# Changing a nanobody against an IS110 family transposase

The target, an IS110 family transposase from Rhodobacterales (possibly one domain of it): MQDTTGIDISKPVLDAFQLATGEHRQFPNDKPGCKALMRWIGKAPARVVFEPTGPCHRLLEQSLTRAGIAIVKVKPRYTNGH

The starting nanobody: EVQLAESGGGLVEPGGSLRLSCAASGRNFDILLMGWGRQAPGKQRELVATIVDGGETTYVDSVKGRFTISRDNAKNTVYLQMNSLKPEDTAVYYCNALLKTRRGGLQASWGQGTQVTVSS

The predicted pose of the binder on its target:
């Protein structure tokens, strides 16, 4: 494991946070954007973490799977019971 | 806002052990992943170990078999047990986390760091 990238997925935007470096970068949520994100991650073997968001994560998941990048889907647990 | 507080660093001889702790505190957040990174003098930060909410762990190859990450969900605390320490493990160790806030936004957070020095 070299780095873990957390991605906040919305309809227009992928908002990516690299844990090791502390870097943050945004990409469009479309094919060119996913390609650019994977190039940015590909500086080291990587794992990607995101919350499933219905259809908005499909393209990203397809792109990561095709590239052989490990995916961990997580569900948040709110501290005050939500 | 969330605060990460590291403790347990210090000076230890080669072959020795230390246990680091990181407590997450604050309101209106949920933790998706916690972990530890480190930065040695003159080097870039690297991830050392992570643990996700489901208990899955990862480690950088240089510490496999020597370091163990664990989590106490009731205390929002993560631990790093470091055994068989070597001089090359000398670094500032940072707790890190991926968080989901009340508004639903994702963010990354890092603590202030705790110094680990391995020297004879």
């Amino acid at each position: 494991m070299q780095d873990t990238t957390g991605i906040d997925i919305s309809k227009p935007v992928l908002d990516a946070f690299q844990l090791a470096t502390g870097e943050h970068r945004q990409f469009p949520n479309d094919k060119p954007g996913c390609k650019a994100l994977m190039r940015w991650i590909g500086k080291a073997p990587a794992r990607v973490v995101f919350e499933p968001t219905g259809p908005c994560h499909r393209l990203l998941e397809q792109s990561l799977t095709r590239a052989g990048i490990a995916i961990v889907k997580v569900k948040p647990r709110y501290t005050n019971g939500h | 806002e969330v605060q990460l507080a590291e403790s347990g660093g210090g000076l230890v001889e080669p072959g020795g052990s230390l246990r680091l702790s990181c407590a997450a505190s604050g309101r209106n957040f949920d933790i998706l992943l916690m972990g530890w990174g480190r930065q040695a003098p003159g080097k870039q930060r690297e991830l050392v170990a992570t643990i996700v909410d489901g208990g899955e762990t990862t480690y950088v190859d240089s510490v496999k078999g020597r370091f163990t990450i664990s989590r106490d969900n009731a205390k929002n605390t993560v631990y790093l047990q470091m055994n068989s320490l070597k001089p090359e493990d000398t670094a500032v160790y940072y707790c890190n986390a991926l968080l989901k806030t009340r508004r639903g936004g994702l963010q990354a957070s890092w603590g202030q760091g705790t110094q680990v020095t391995v020297s004879s």

The target's site included strands carrying Thr4, Gly6, Phe17, Arg47, Val49 and Val72, and loops carrying Leu19, Glu51, Val74 and Arg77. All structures and outcomes here came from comparing computed models, and none was measured.

Each variant was built on the running best and compared with it. Changed residues are the binder's, the residues they touch are the target's, and numbering is sequential along each chain.

## Thr58Trp and Gly104Asp

Thr58 in CDR2 grazed target Met1 and Arg47, and Gly104 in CDR3 grazed Asp8. The changes were predicted to strengthen binding, and this became the running best. Trp58 lay against Gln2, Ala46 and Arg47, while Asp104 found no stable partner. The indole's broad surface was the likelier contributor.

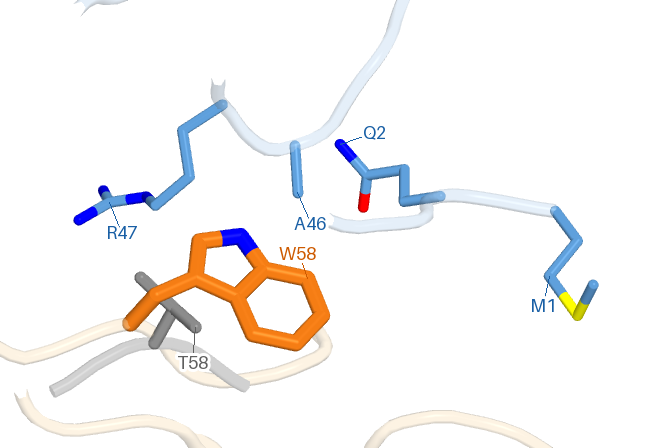
Thr58Trp beside Met1, Gln2, Ala46 and Arg47, with the old side chain gray, the new one orange and target residues blue. Here and below, any dashes link polar atoms that lie close in one sampled model; the text goes by what most predictions agree on, which may be fewer bonds.

## Val52Asp and Ala108Pro

Val52 in CDR2 rested on target Val72 and Val74, and Ala108 in CDR3 brushed Phe17 and Leu19. With these changes, binding was expected to be poorer. Pro108 settled against Phe17, but Asp52 kept little contact with the valines. Trading hydrophobic packing for an unpaired charge probably hurt.

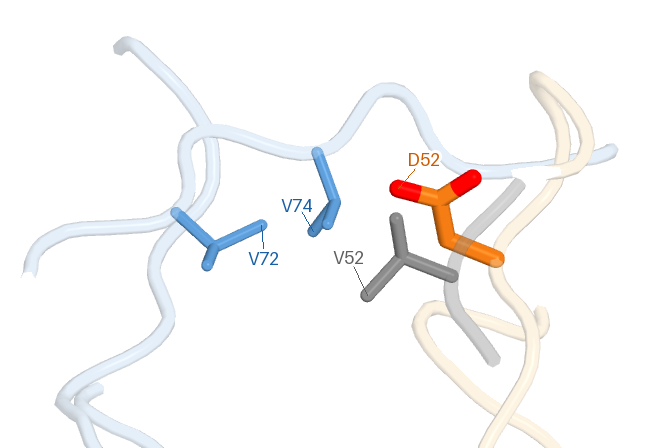
Val52Asp with target Val72 and Val74.

## Phe29Leu and Arg102Met

Phe29 in CDR1 had packing and a backbone hydrogen bond with target Thr79, and Arg102 in CDR3 hydrogen-bonded to Tyr78. According to the prediction, the variant held the target about equally well, so the running best stayed. Both contacts largely vanished, suggesting that this edge contributed little.

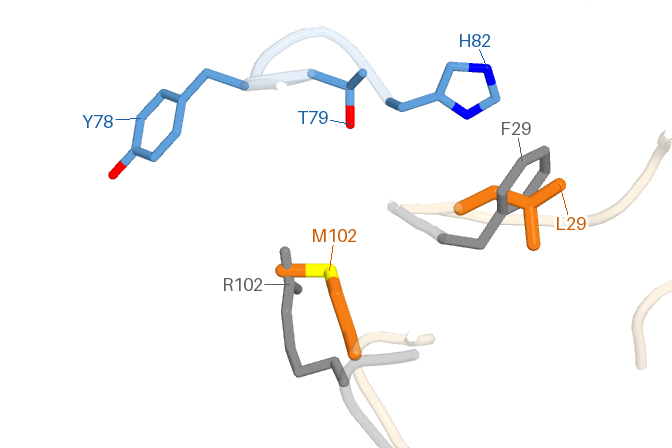
Phe29Leu and Arg102Met with target Tyr78, Thr79 and His82.

## Asp30Ile, Val52Asp and Ala108Pro

Asp30 in CDR1 lay along target Pro76, Arg77 and Tyr78, hydrogen-bonding to the Tyr78 backbone. Val52 touched Val72 and Val74, and Ala108 skimmed Phe17 and Leu19. The modelled variant was a looser partner. Pro108 again met Phe17, but Ile30 kept only Pro76 and Asp52 only Val72. The lost hydrogen bond and still unpaired aspartate could both have contributed.

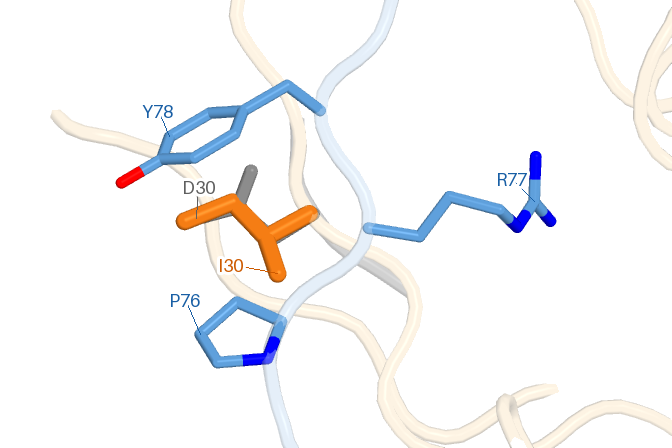
Asp30Ile with target Pro76, Arg77 and Tyr78.

## Leu32Pro, Asp104Gly and Ala108Pro

Leu32 in CDR1 touched target Val74 and Pro76, Asp104 had no lasting contact, and Ala108 skimmed Phe17 and Leu19. Predicted affinity was about unchanged, and the variant was not kept. Pro32 retained Val74, Gly104 stayed free, and Pro108 met Phe17. Binder Leu98 and Leu106 reached target Val49, perhaps offsetting losses around Pro76.

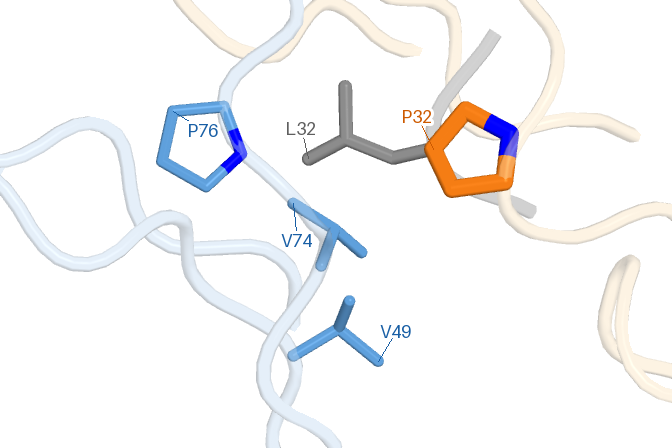
Leu32Pro with target Val49, Val74 and Pro76.

## Leu32Phe, Leu98Ala and Leu106His

Leu32 touched target Val74 and Pro76. In CDR3, Leu98 touched Leu19, and Leu106 covered Gly6, Ile7, Asp8 and Phe17. The changes greatly weakened predicted binding. Phe32 reached Val49 and Val74, but Ala98 hardly reached Leu19 and His106 lost Gly6. A shorter and a more polar side chain probably covered the hydrophobic strands less well.

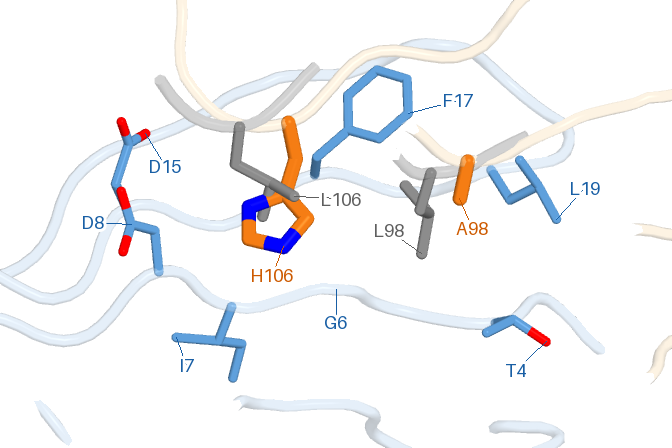
Leu106His and Leu98Ala with target Gly6, Ile7, Asp8, Phe17 and Leu19.

## Leu32Asp and Ala108Lys

Leu32 sat on target Val74 and Pro76, with Ala108 just reaching Phe17 and Leu19. Once both were changed, binding was expected to be much poorer. Asp32 kept only Val74, and Lys108 hydrogen-bonded to the Gly22 backbone. That bond apparently could not repay putting charges beside nonpolar surfaces.

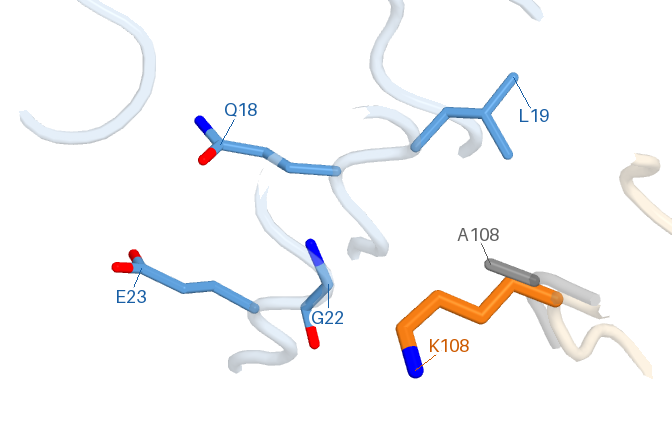
Ala108Lys with target Gln18, Leu19, Gly22 and Glu23.

## Leu32Pro, Val52Asp and Leu98Ile

Leu32 contacted target Val74 and Pro76, Val52 contacted Val72 and Val74, and Leu98 contacted Leu19. The prediction made this binder far better at holding the target, and it became the running best.

Ile98 spanned Phe17, Leu19 and Val49, and Pro32 touched Val49 and Val74. Asp52 now formed a salt bridge with Arg47, which it had lacked in both earlier appearances. Binder Leu33 also reached target Thr4, and binder Glu56 made a backbone hydrogen bond to Arg47. Fuller hydrophobic packing and a paired charge probably worked together, though no single change could be credited.

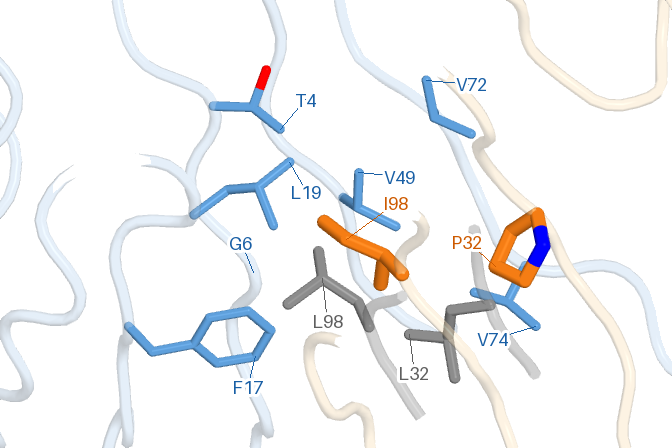
Leu98Ile and Leu32Pro with target Phe17, Leu19, Val49 and Val74.

## Leu33Ser, Ile98Leu and Lys100Phe

Leu33 in CDR1 touched target Thr4, Ile98 spanned Phe17, Leu19 and Val49, and Lys100 in CDR3 paired with Glu51 and leaned on Val74. The variant was computed to be a far looser partner. No reliable binding arrangement emerged, so contacts could not explain the result, although removing a salt bridge and hydrophobic bulk was a plausible cause.

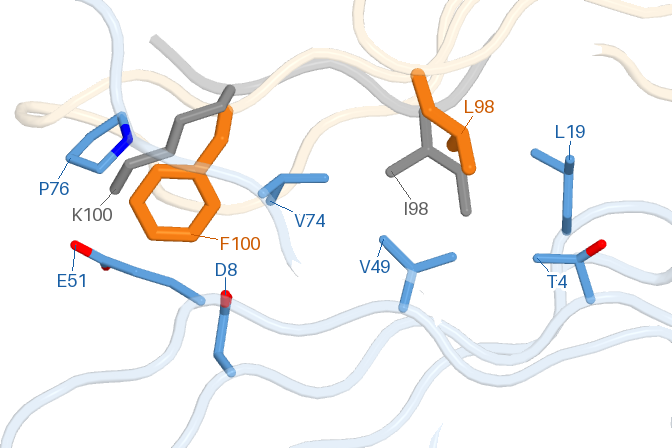
Lys100Phe and Ile98Leu with target Leu19, Val49, Glu51 and Val74.

## Asp52Glu and Thr57Leu

Asp52 paired with target Arg47 and touched Val72, while Thr57 in CDR2 grazed Arg47. Predicted affinity was reduced. Glu52 kept both contacts, and Leu57 had no stable partner. Binder Pro32 lost target Val49 and binder Leu33 lost Thr4, so the longer acid may have nudged neighboring packing apart.

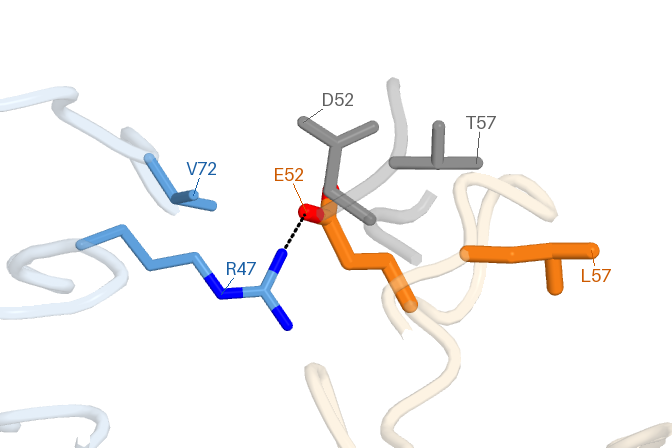
Asp52Glu and Thr57Leu with target Arg47 and Val72.

## Asp30Ile and Ala108Pro

By now Asp30 only brushed target Arg77, Tyr78 and Thr79, and Ala108 rested on Phe17. The changes strengthened predicted binding and were carried into the running best. Ile30 lightly touched Val74, Lys75 and Arg77, Pro108 stayed on Phe17, and binder Leu33 gained target Arg47 and Val49. Asp30 had already lost its hydrogen bond, so replacing it probably cost less than before, and proline may have steadied CDR3.

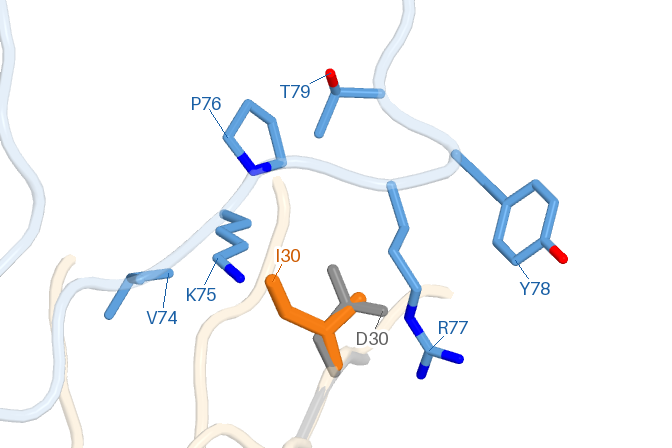
Asp30Ile with target Val74, Lys75, Pro76 and Arg77.

## Asp52Ile, Trp58Phe and Ile98Gln

Asp52 paired with target Arg47 and touched Val72, Trp58 covered Gln2 and Ala46, and Ile98 spanned Phe17, Leu19 and Val49. With all three changed, binding was expected to be far poorer. The model gave no trustworthy complex. Losing the acid, shrinking the ring or putting an amide on the hydrophobic patch could each have mattered.

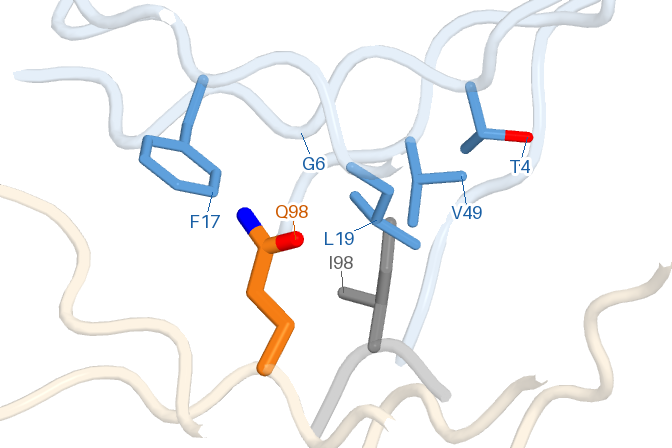
Ile98Gln with target Phe17, Leu19 and Val49.

## Lys100Ile and Pro108Ala

Lys100 formed a salt bridge with target Glu51 and touched Val74, and Pro108 lay on Phe17. According to the prediction, the variant held the target less well. Ile100 still touched Glu51 and Val74, and Ala108 still touched Phe17. The missing charge pair was the most visible explanation, though losing proline may have contributed.

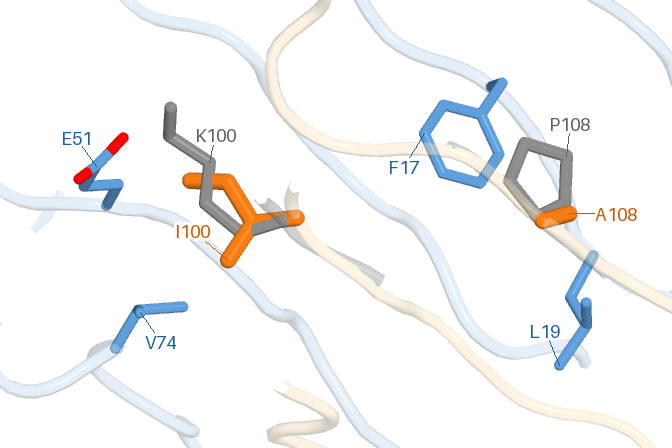
Lys100Ile and Pro108Ala with target Phe17, Leu19, Glu51 and Val74.

## Ala97Ser and Leu106Tyr

Ala97 in CDR3 grazed target Leu19. Leu106 fitted against Gly6, Phe17 and Val49, with a backbone hydrogen bond to Asp8. The target was predicted to find this variant a much looser partner. Its placement was too uncertain to read contacts from, but tyrosine may have been too bulky for leucine's space.

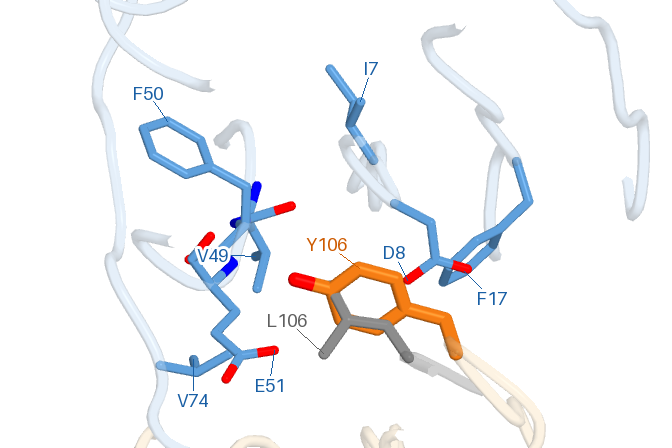
Leu106Tyr with target Ile7, Asp8, Phe17 and Val49.

## Leu33Phe, Ile98Leu and Leu106Met

Leu33 touched target Thr4, Arg47 and Val49. Ile98 and Leu106 shared Phe17 and Val49, and also touched Leu19 and Gly6, respectively. Computed affinity fell sharply. Phe33 traded Arg47 for Leu19, Leu98 traded Phe17 for Gly6, and Met106 moved to Asp8 and Phe50. Binder Asp52 also lost its salt bridge. All three replacements were hydrophobic, which suggested that shape mattered too.

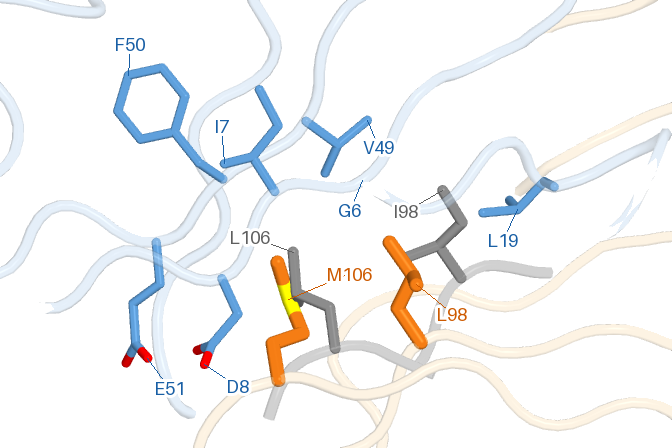
Leu106Met and Ile98Leu with target Gly6, Asp8, Leu19, Val49 and Phe50.

## Ile98Thr and Gln107Met

Ile98 bridged target Phe17, Leu19 and Val49, while Gln107 in CDR3 skimmed Phe17. The changes greatly weakened modelled binding. Met107 stayed peripheral, and Thr98 kept only Val49. Threonine branches like isoleucine but is smaller and polar, so it probably left the patch underfilled.

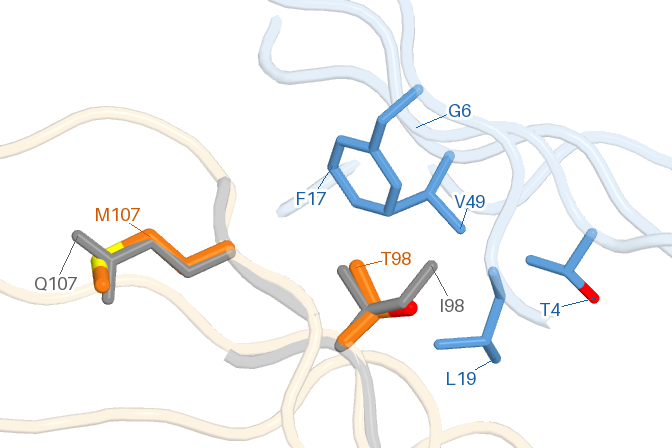
Ile98Thr and Gln107Met with target Phe17, Leu19 and Val49.

## Thr57Glu and Leu106Arg

Thr57 grazed target Arg47, and Leu106 sat against Gly6, Phe17 and Val49, its backbone bonded to Asp8. With these changes, binding was expected to be much poorer. Glu57 hardly engaged Arg47, Arg106 had no lasting contact, and the binder shifted, taking its Pro32 and Leu33 off target Val49. The hydrophobic site probably could not accommodate a long, charged side chain.

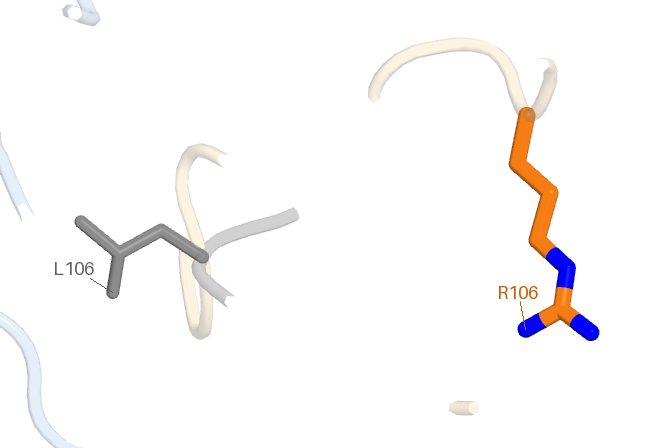
Leu106Arg, with the old binder laid onto the new pose and no target residue close enough to draw.

## Thr57Pro and Trp58Asn

Thr57 brushed target Arg47, and Trp58 covered Gln2 and Ala46. The prediction made this binder worse at holding the target. Pro57 still only brushed Arg47, and Asn58 scarcely reached Ala46 and Arg47. Losing the indole's surface was a likely cause, though proline could also have strained the backbone.

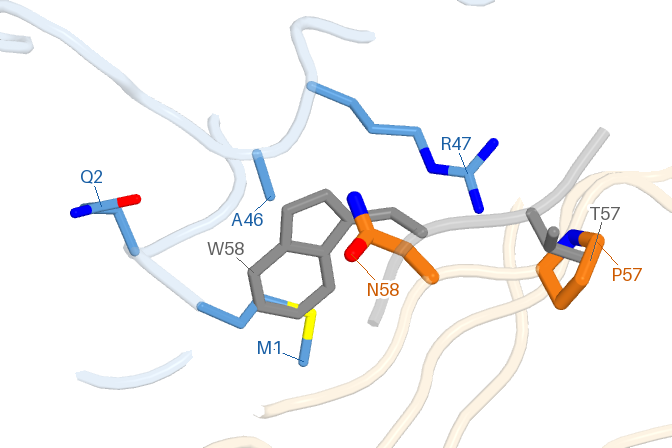
Trp58Asn and Thr57Pro with target Met1, Gln2, Ala46 and Arg47.

## Ile30Ala, Leu106Arg and Pro108Asp

Ile30 lightly touched target Val74, Lys75 and Arg77, Leu106 lay against Gly6, Phe17 and Val49, and Pro108 rested on Phe17. The variant was predicted to be a far looser partner. No dependable complex was obtained, but two new charges beside Phe17 plausibly disrupted the hydrophobic contact.

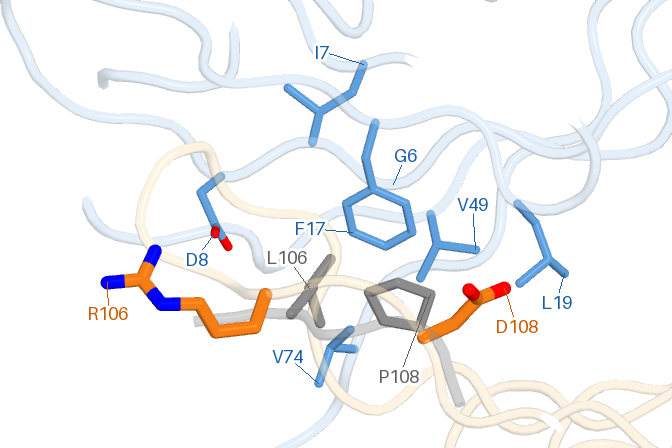
Leu106Arg and Pro108Asp laid onto the earlier design's pose, with target Gly6, Asp8, Phe17, Leu19 and Val49.

## The overall best design

The best design carried Asp30Ile, Leu32Pro, Val52Asp, Thr58Trp, Leu98Ile, Gly104Asp and Ala108Pro. It was predicted to bind far better than the starting nanobody, with a confidently modelled interface.

Its sequence: EVQLAESGGGLVEPGGSLRLSCAASGRNFIIPLMGWGRQAPGKQRELVATIDDGGETWYVDSVKGRFTISRDNAKNTVYLQMNSLKPEDTAVYYCNAILKTRRDGLQPSWGQGTQVTVSS

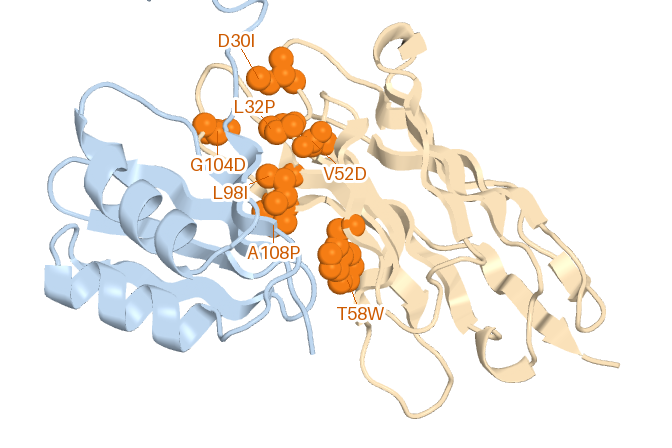
The whole final complex, with the target pale blue, the binder pale orange and side chains that differ from the start as orange spheres.

## What this target wants from a binder

The predictions favored closely fitted aliphatic side chains over target Phe17, Leu19 and Val49. Binder Ile98 and Leu106 formed the center, flanked by Pro32, Leu33 and Pro108. Binder Leu47, Asn96 and Trp110 also covered target Leu19, though they were never varied.

Around that patch, the models favored paired charges, with binder Asp52 against target Arg47 and binder Lys100 against target Glu51. Binder Trp58 added a broad ring over target Gln2 and Ala46. Binder positions 29, 102 and 104 appeared more forgiving.

The predictions argued against small or polar residues at binder position 98, aromatics or methionine at 106, charges at 32, 106 or 108, and an acid at 52 without a partner. Every variant replacing Ile98 or Leu106 was predicted to bind far worse. Because changes always came in groups, these preferences remain inferences that depend on the surrounding residues.